Target, a nuclear transport factor 2 family protein from Alphaproteobacteria: MSDNLKLVQYFFNEIFKNKIDNPERLSNLVTTQFSYYLNLGERKNFQQFAARARFMNTVSNILYDKVTTEDDVFFITEFEVKLPKPNQHIKSVGFSQIEVSNGLIHQINIHYSKSDEELEEFQTFLGGGATVFL
Starting binder, a 72-residue minibinder: GEESPLSEEEREEMMRKLVRLYARLLRKHRGSSPEVRELIRRVFAALFSAVKRGASEEEFDELLAAVEKAFQ

This is the structural model for those sequences.
Amino acid sequence: MSDNLKLVQYFFNEIFKNKIDNPERLSNLVTTQFSYYLNLGERKNFQQFAARARFMNTVSNILYDKVTTEDDVFFITEFEVKLPKPNQHIKSVGFSQIEVSNGLIHQINIHYSKSDEELEEFQTFLGGGATVFL
Amino acid sequence: GEESPLSEEEREEMMRKLVRLYARLLRKHRGSSPEVRELIRRVFAALFSAVKRGASEEEFDELLAAVEKAFQ
């Protein structure tokens, strides 16, 4: 397993599997130019990513599938977001694409399979209508 | 209609193909101008939107092939 693959797996496991209290502590694992995009929307920074992760961890269960790569630079993983009991049947699925640069996470692109309208409906089940949640 | 909405599973598979092509093109174009990289992003935003609206698999595969050819 490459060092970059270990990095990506560790990053996602700590945030979404282990649900660490303060994902901002992982800022040493990202580049200073880090960006993330949700459905190819506006560019956002690591603090915004960490805040989103913290919120999503309180309102849902996120599972990432095995992380794959063909070039040790771009990584892909499927994910599933499920509501907690008793509404586990309510879920959304998507894909995260991750770019690593110089041994650090440089960019994360998050792609949900649901339409914008379907995602807005899903967000209401999560207890909010603010765009910051997804 | 004749082009019924895709099942969730079909949409997921189309999304998987799209994400893989996007990653491949971003890799090939790492050295390209910011304008070219932004164009790739905008084209893929449109493709992701089309999948979410329920574009047929045949239309989608044709679009993928055209995009791949255009950005060789």

Biochemist: Those are our two sequences. Where does the binder sit, and how do we know?

Structural biologist: Everything here is computed: the structures are models, and each outcome reflects a predicted interface score, not a measured affinity. In the model, the binder lays helices 1 and 2 across a strand-rich face of the target. The middle of that face is largely nonpolar, with Phe74, Ile76, Val93 and Phe95, while Gln97, Gln107 and His111 add polar groups. Acidic residues lie around it: Glu70, Asp71, Glu78, Glu99 and Glu118. Leu40 sits on a nearby loop. Binder helix 1 covers the strands, and three of its arginines pair with target acids: Arg11 with Glu118, Arg16 with Glu78 and Arg27 with Asp71. Helix 2 reaches Leu40 and the loop around Lys114.

Biochemist: Start on helix 2, with arginine 41 to lysine. The arginine lies against the target's Tyr37. Does the substitution render the binder less effective at binding?

Structural biologist: No, it is predicted to be equally effective, so the parent sequence stays as it was. Lys41 rests on the target's Leu40 instead of Tyr37. The likely reason is that the positive charge is kept and the arginine had no salt bridge here to lose.

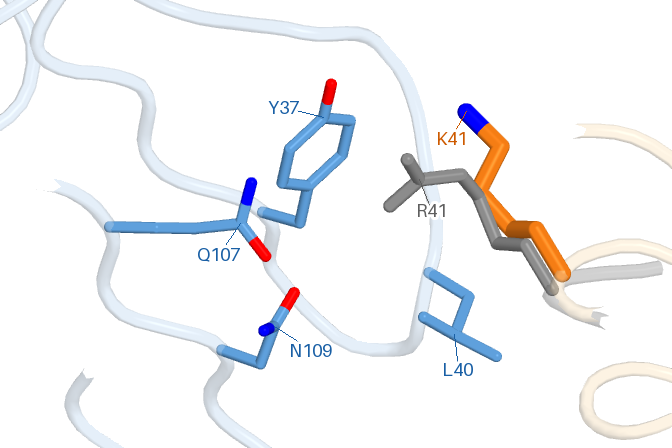
Arginine 41 to lysine, with the old side chain in gray, the new one in orange and the target's residues, including Tyr37 and Leu40, in blue. Each close-up shows one of several predicted models, with close polar atoms joined by dashes; the text counts only contacts that most of the models share.

Biochemist: Next, alanine 23 to proline, in the middle of helix 1, where the alanine sits against the target's Gln97. True or false: binding changes very little?

Structural biologist: False; binding is predicted to deteriorate, and the parent sequence is kept. The model gives no trustworthy placement for this variant, so there are no new contacts to read. Proline tends to disrupt the middle of a helix, which probably matters here.

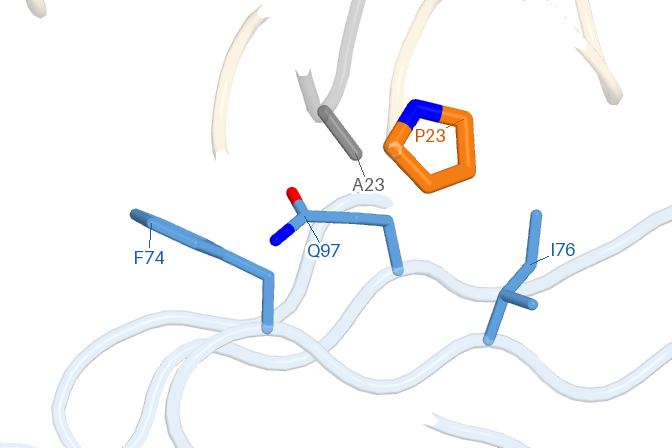
Alanine 23 to proline, beside the target's Phe74, Ile76 and Gln97.

Biochemist: Now a pair: arginine 16 to lysine and arginine 41 to histidine. Arg16 forms a salt bridge with the target's Glu78 and lies on Phe95; Arg41 touches Tyr37. Is this variant a poorer binder than the parent sequence?

Structural biologist: Yes, a poorer one by prediction, and neither substitution is kept. The binding pose is again unreliable. Lysine could still carry the charge at 16, while histidine is usually mostly neutral, but the pair doesn't tell us which change hurts.

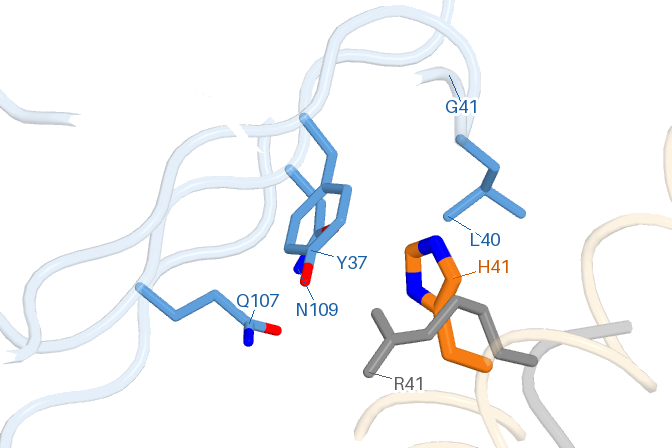
Arginine 41 to histidine, near the target's Tyr37, Leu40 and Asn109.

Biochemist: Toward the far end of helix 2, lysine 52 to arginine. The lysine hydrogen-bonds to the target's Asn39 and to the backbone of Tyr112, and lies along Lys114 and Ser115. If the parent sequence acquires this substitution, which way would binding move?

Structural biologist: Upward, most likely, and by a large margin, so Arg52 joins the parent sequence. Yet the contact list looks thinner: Arg52 lies against Asn39 and Lys114, without the lysine's hydrogen bonds. The contacts don't explain the size of the gain. In the new model, the binder's Glu12 also lies close to the target's Glu78, two like charges near each other.

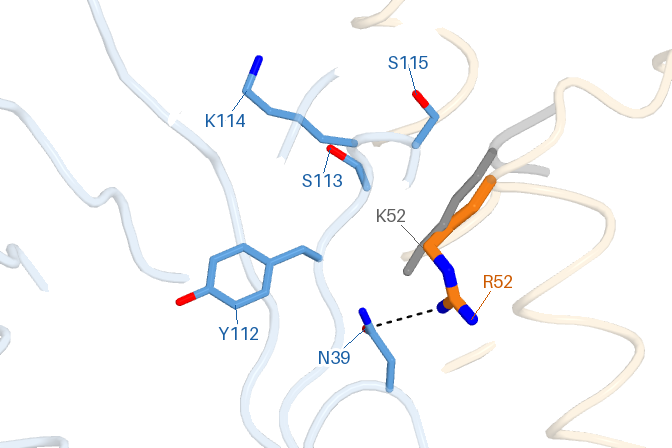
Lysine 52 to arginine, near the target's Asn39, Tyr112, Lys114 and Ser115.

Biochemist: Another pair: leucine 26 to isoleucine on helix 1, and phenylalanine 44 to histidine on helix 2. Leu26 sits on the target's Phe74, and Phe44 only grazes Leu40. Does this reduce binding?

Structural biologist: Yes, the prediction is a large reduction, and the parent sequence stands. The model can't place the variant with confidence. Isoleucine is still nonpolar, whereas histidine is more polar than phenylalanine, so position 44 is a reasonable suspect, though not an isolated one.

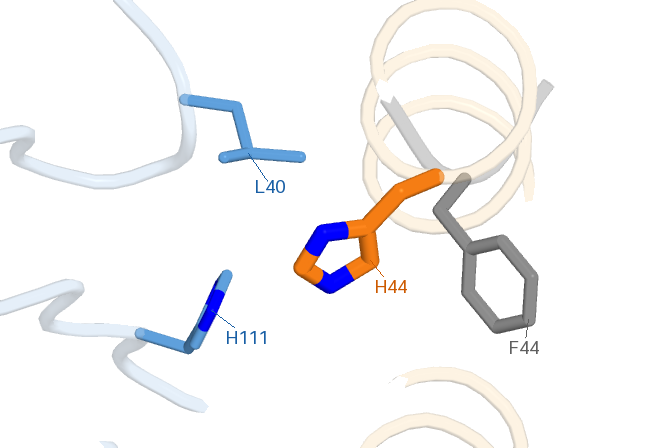
Phenylalanine 44 to histidine, with the variant laid onto the parent's pose near the target's Leu40 and His111.

Biochemist: Back on helix 1, arginine 11 to lysine with alanine 23 to glutamate. Arg11 pairs with the target's Glu118, and Ala23 sits against Ile76 and Gln97. How is the favourability of binding affected?

Structural biologist: It is predicted to go down, a long way, so neither change is carried forward. No dependable pose emerges. Glutamate puts a negative charge beside nonpolar Ile76, a plausible cost, but the two substitutions can't be separated here.

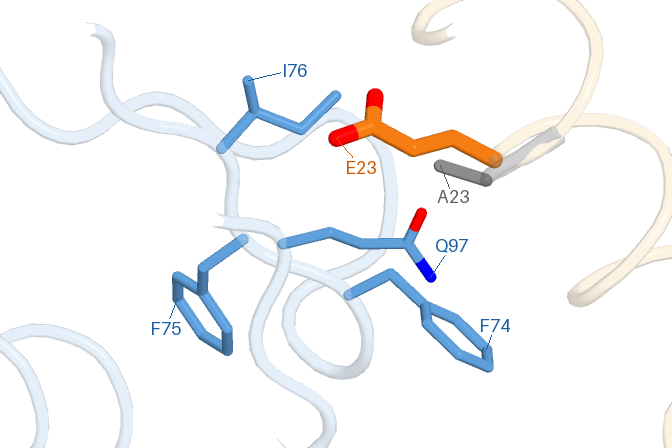
Alanine 23 to glutamate, with the variant laid onto the parent's pose near the target's Phe74, Ile76 and Gln97.

Biochemist: Arginine 42 to glutamate reverses a charge on helix 2. The arginine has no lasting contact with the target. Does the change make the binder less effective?

Structural biologist: No; it is expected to be equally effective, and the parent sequence is unchanged. Glu42 has no steady contact either. The simplest inference is that this side chain is too far from the target for its charge to matter much.

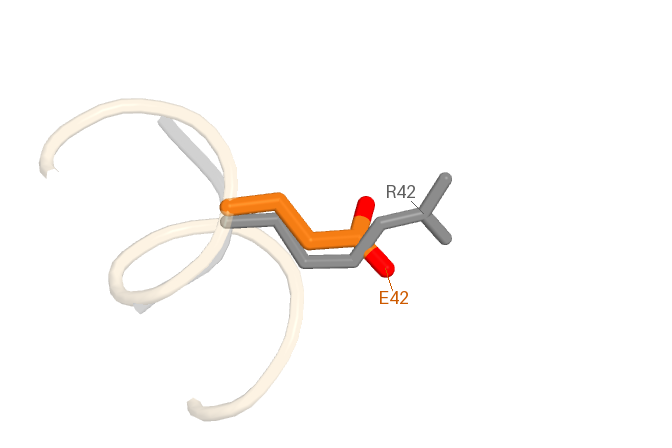
Arginine 42 to glutamate, with no target residue close enough to be drawn.

Biochemist: Two neighbours on helix 1 now: leucine 25 to isoleucine and leucine 26 to glutamine. Leu25 has no steady target contact; Leu26 covers Phe74. True or false: binding barely changes?

Structural biologist: False; binding is predicted to improve, and both substitutions enter the parent sequence. Gln26 stays on the target's Phe74 and adds hydrogen bonds to Gln97 and Gln107. Elsewhere, the binder's Arg11 gains a hydrogen bond to the backbone of Ser113, and Arg30 a salt bridge with Glu99. Ile25 still touches nothing steadily, so the contacts point to Gln26, whose polar side chain suits the target's glutamines. The two were not tested apart.

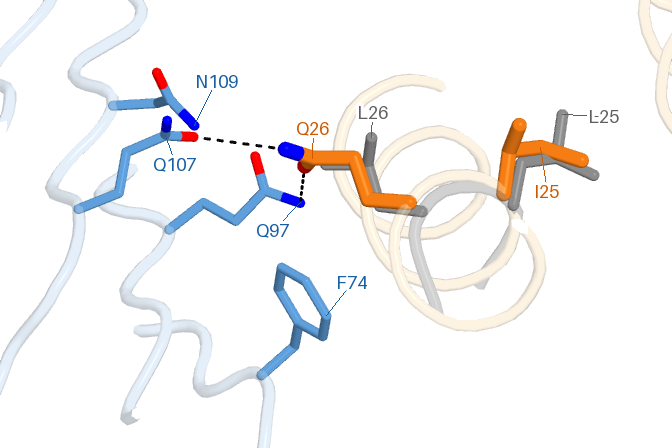
Leucine 26 to glutamine and leucine 25 to isoleucine, near the target's Phe74, Gln97 and Gln107.

Biochemist: Next, alanine 23 to leucine together with arginine 52 to methionine. Ala23 sits against the target's Gln97, and Arg52 against Asn39 and Lys114. Is this variant a poorer binder than the parent sequence?

Structural biologist: Yes, far poorer by prediction, so Ala23 and Arg52 both remain. The pose can't be trusted. Leucine is bulkier than alanine, and methionine gives up arginine's charge; either could contribute, and this variant can't apportion the loss.

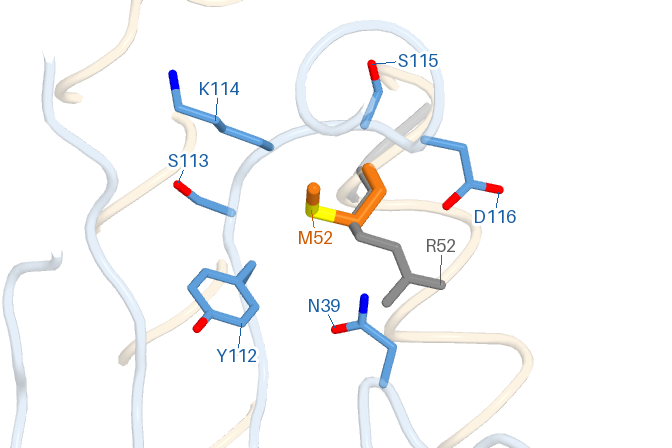
Arginine 52 to methionine, with the variant laid onto the parent's pose near the target's Asn39, Tyr112 and Lys114.

Biochemist: Alanine 45 to leucine, on helix 2. The alanine touches the target's Leu40. Which direction would binding move?

Structural biologist: Probably nowhere; the prediction stays flat, and the parent sequence keeps alanine. Leu45 still meets Leu40, while the binder's Tyr22 now touches His111 and Arg52 touches Ser115. The larger nonpolar side chain seems to be tolerated beside Leu40 without paying for itself.

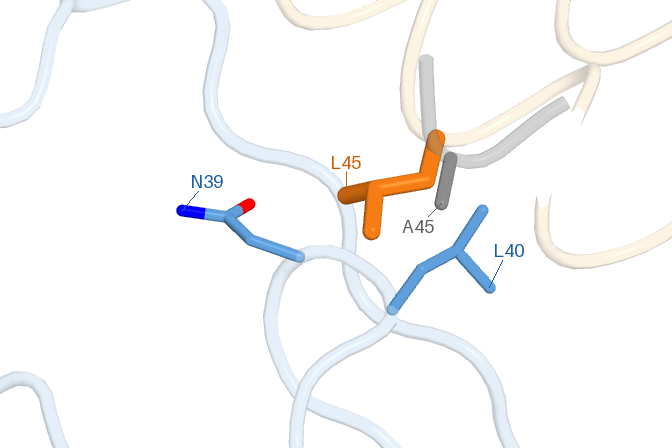
Alanine 45 to leucine, near the target's Asn39 and Leu40.

Biochemist: Then glutamate 12 to valine on helix 1, with glutamate 68 to leucine on helix 3. Glu12 lies against the target's Val93; Glu68 has no steady contact. Does the pair reduce binding?

Structural biologist: No, it is predicted to increase it, and both substitutions join the parent sequence. Val12 covers Val93 and now Phe95 as well, while Leu68 remains away from the target. A nonpolar side chain fits those neighbours, and it removes a negative charge from the vicinity of Glu78. That favors position 12 as the source, but Leu68's share is untested.

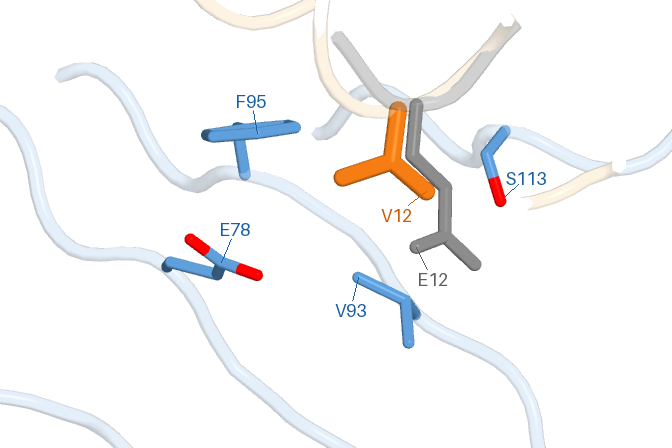
Glutamate 12 to valine, near the target's Glu78, Val93 and Phe95.

Biochemist: Leucine 6 to proline, in the loop before helix 1, comes with phenylalanine 44 to arginine. Leu6 has no steady contact, and Phe44 just brushes the target's Leu40. What happens to the favourability of binding?

Structural biologist: It goes down in the prediction, and the parent sequence is retained. The whole pose shifts. Arg44 hydrogen-bonds to the target's Gln97, and the binder's Arg27 forms a salt bridge with Glu70. But Val12 loses Phe95, and Met15 and Val19 lose His111. Those lost contacts may outweigh the polar gains, though the trigger could be either substitution.

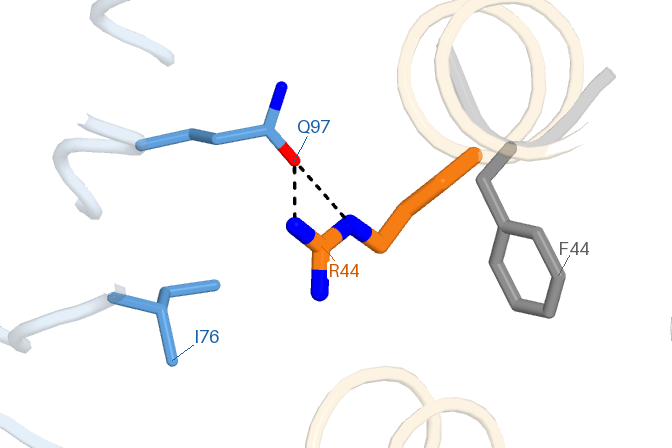
Phenylalanine 44 to arginine, with the old binder laid onto the new pose near the target's Ile76 and Gln97.

Biochemist: On helix 1, tyrosine 22 to asparagine and arginine 27 to serine. Tyr22 covers the target's Leu40 and Gln97; Arg27 lies along Asp71, Val73 and Phe74. Does this make the binder less effective?

Structural biologist: Yes, less effective by prediction, so Tyr22 and Arg27 stay. Asn22 hydrogen-bonds to Gln97 but leaves Leu40, and Ser27 hydrogen-bonds to Asp71 but no longer reaches Val73. The binder's Gln26 also loses its hydrogen bond to Gln107. Both new side chains are smaller, so lost coverage is the likely cost, shared in unknown proportion.

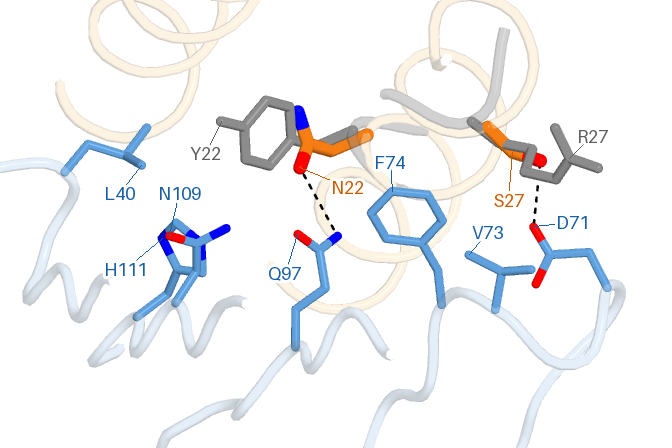
Arginine 27 to serine and tyrosine 22 to asparagine, near the target's Leu40, Asp71, Phe74 and Gln97.

Biochemist: Alanine 23 to threonine, combined with phenylalanine 44 to arginine. Ala23 touches the target's Phe74 and Gln97, and Phe44 skims Leu40. True or false: binding changes very little?

Structural biologist: False; it is predicted to deteriorate, and neither change is adopted. Thr23 touches Phe74 and Ile76 and hydrogen-bonds to Gln97, Arg44 lies on Leu40, and the binder's Arg52 gains a salt bridge with Asp116. Against that, Met15 loses His111 and Ser113, and Val19 loses His111. This variant alone can't say which substitution is responsible.

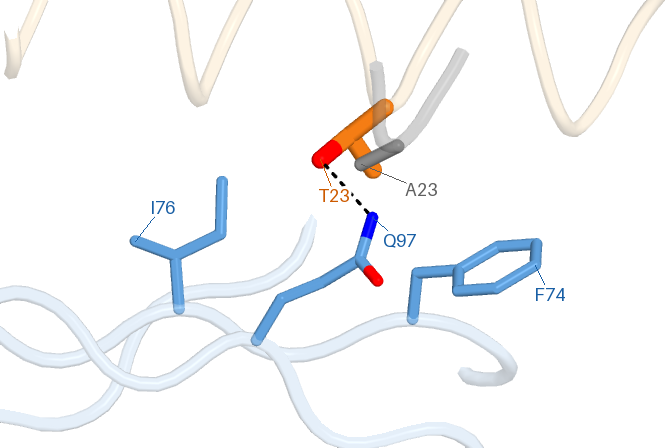
Alanine 23 to threonine, in the variant that also carries arginine 44, near the target's Phe74, Ile76 and Gln97.

Biochemist: Then take alanine 23 to threonine alone, from the same contacts with Phe74 and Gln97. Is it a poorer binder?

Structural biologist: No, an equivalent one by prediction, and the parent sequence keeps alanine. Thr23 makes the same contacts as in the pair, including the hydrogen bond to Gln97. The binder's Arg27 gains a salt bridge with Glu70 but leaves Val73. Threonine is small and partly polar, which plausibly explains why it is tolerated.

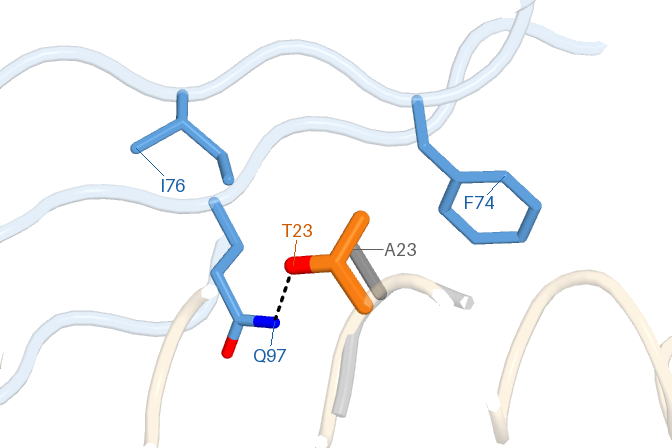
Alanine 23 to threonine as a single substitution, near the target's Phe74, Ile76 and Gln97.

Biochemist: And phenylalanine 44 to arginine alone, giving up that slight touch on Leu40. Which way does binding move?

Structural biologist: Downward, most likely, and far, so Phe44 stays. Arg44 merely skirts the target's Leu40, Gln97 and Asn109. The binder's Arg52 gains hydrogen bonds to Asn39 and the backbone of Tyr112, but Val19 loses His111, Tyr22 loses Leu40 and Ala23 loses Phe74. With threonine 23 neutral alone, arginine 44 is the likely problem in the pair. Phe44 itself touches little, so its value may lie in supporting its neighbours, an inference the contacts can't prove.

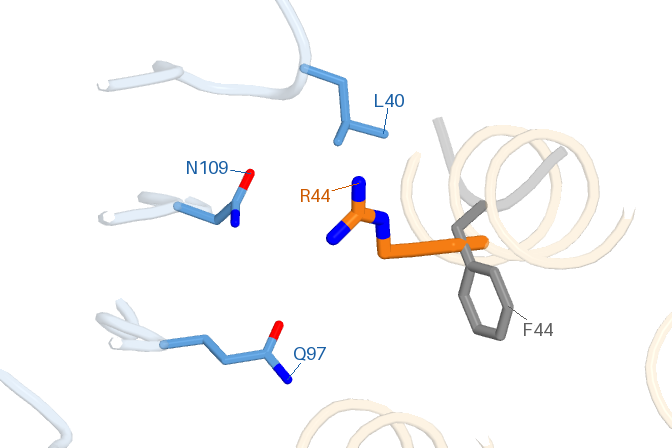
Phenylalanine 44 to arginine as a single substitution, near the target's Leu40, Gln97 and Asn109.

Biochemist: Arginine 11 to leucine, then. The arginine pairs with the target's Glu118 and hydrogen-bonds to the backbone of Ser113. Does losing it reduce binding?

Structural biologist: No, predicted binding holds, and the parent sequence is unchanged. Leu11 rests on Ser113. The binder's Glu8 loses its salt bridge with Lys114 and Val12 leaves Val93, while Met15 gains Tyr112 and Arg52 gains hydrogen bonds to Asn39 and the backbone of Tyr112. Gains and losses may roughly cancel.

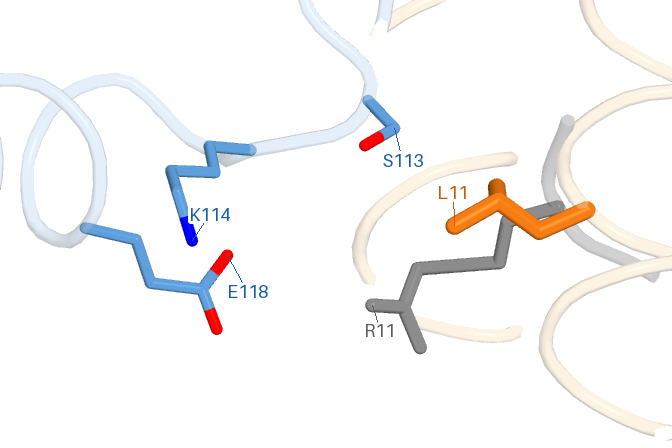
Arginine 11 to leucine, near the target's Ser113, Lys114 and Glu118.

Biochemist: Last, alanine 45 to valine with phenylalanine 48 to leucine, on helix 2. Ala45 meets the target's Leu40; Phe48 covers Leu40 and His111. How is favourability affected?

Structural biologist: It goes down sharply in the prediction, and both originals stay. Val45 and Leu48 still touch Leu40, but the contact with His111 is gone. Arg52 gains hydrogen bonds to the backbones of Tyr112 and Lys114, evidently without compensating. Losing the aromatic ring at 48 is a plausible cause, though valine 45 was not tested alone.

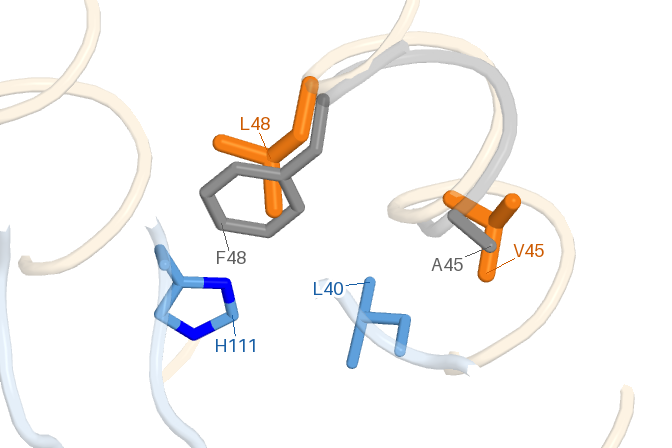
Phenylalanine 48 to leucine and alanine 45 to valine, near the target's Leu40 and His111.

Biochemist: So which sequence finishes best?

Structural biologist: The parent sequence as it now stands, with valine 12, isoleucine 25, glutamine 26, arginine 52 and leucine 68. It is predicted to bind far better than the starting binder.

Final binder: GEESPLSEEERVEMMRKLVRLYARIQRKHRGSSPEVRELIRRVFAALFSAVRRGASEEEFDELLAAVLKAFQ

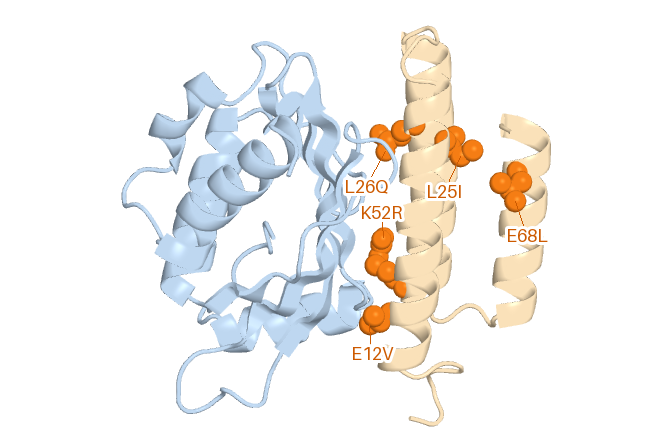
The whole final complex, with the target in pale blue, the binder in pale orange and the side chains that differ from the start as orange spheres.

Biochemist: What does this target want from a binder?

Structural biologist: The predictions favor a nonpolar strip on helix 1: valine 12 on Val93 and Phe95, with Met15 and Val19 beside it, reaching Phe95 and His111. At 26, they favor glutamine, which can cover Phe74 and bond to Gln97 and Gln107. The credit at 12 and 26 remains provisional, because each change arrived with a partner.

Position 23 should stay small: alanine or threonine serves, proline does not, and glutamate and leucine appear only in variants that fail. On helix 2, keep phenylalanine at 44, where arginine alone is costly, and probably at 48. Position 45 accepts leucine without benefit.

Arginine is strongly favored over lysine at 52, for reasons the contacts leave open. Arginines at 16, 27 and 30 can face the target's acidic residues, but charge isn't equally valuable everywhere: 11 tolerates leucine, 41 tolerates lysine and 42 tolerates glutamate. Avoid trading broad coverage for a single new hydrogen bond, as the paired changes at 22 and 27 suggest. And treat all of this as prediction until someone measures binding.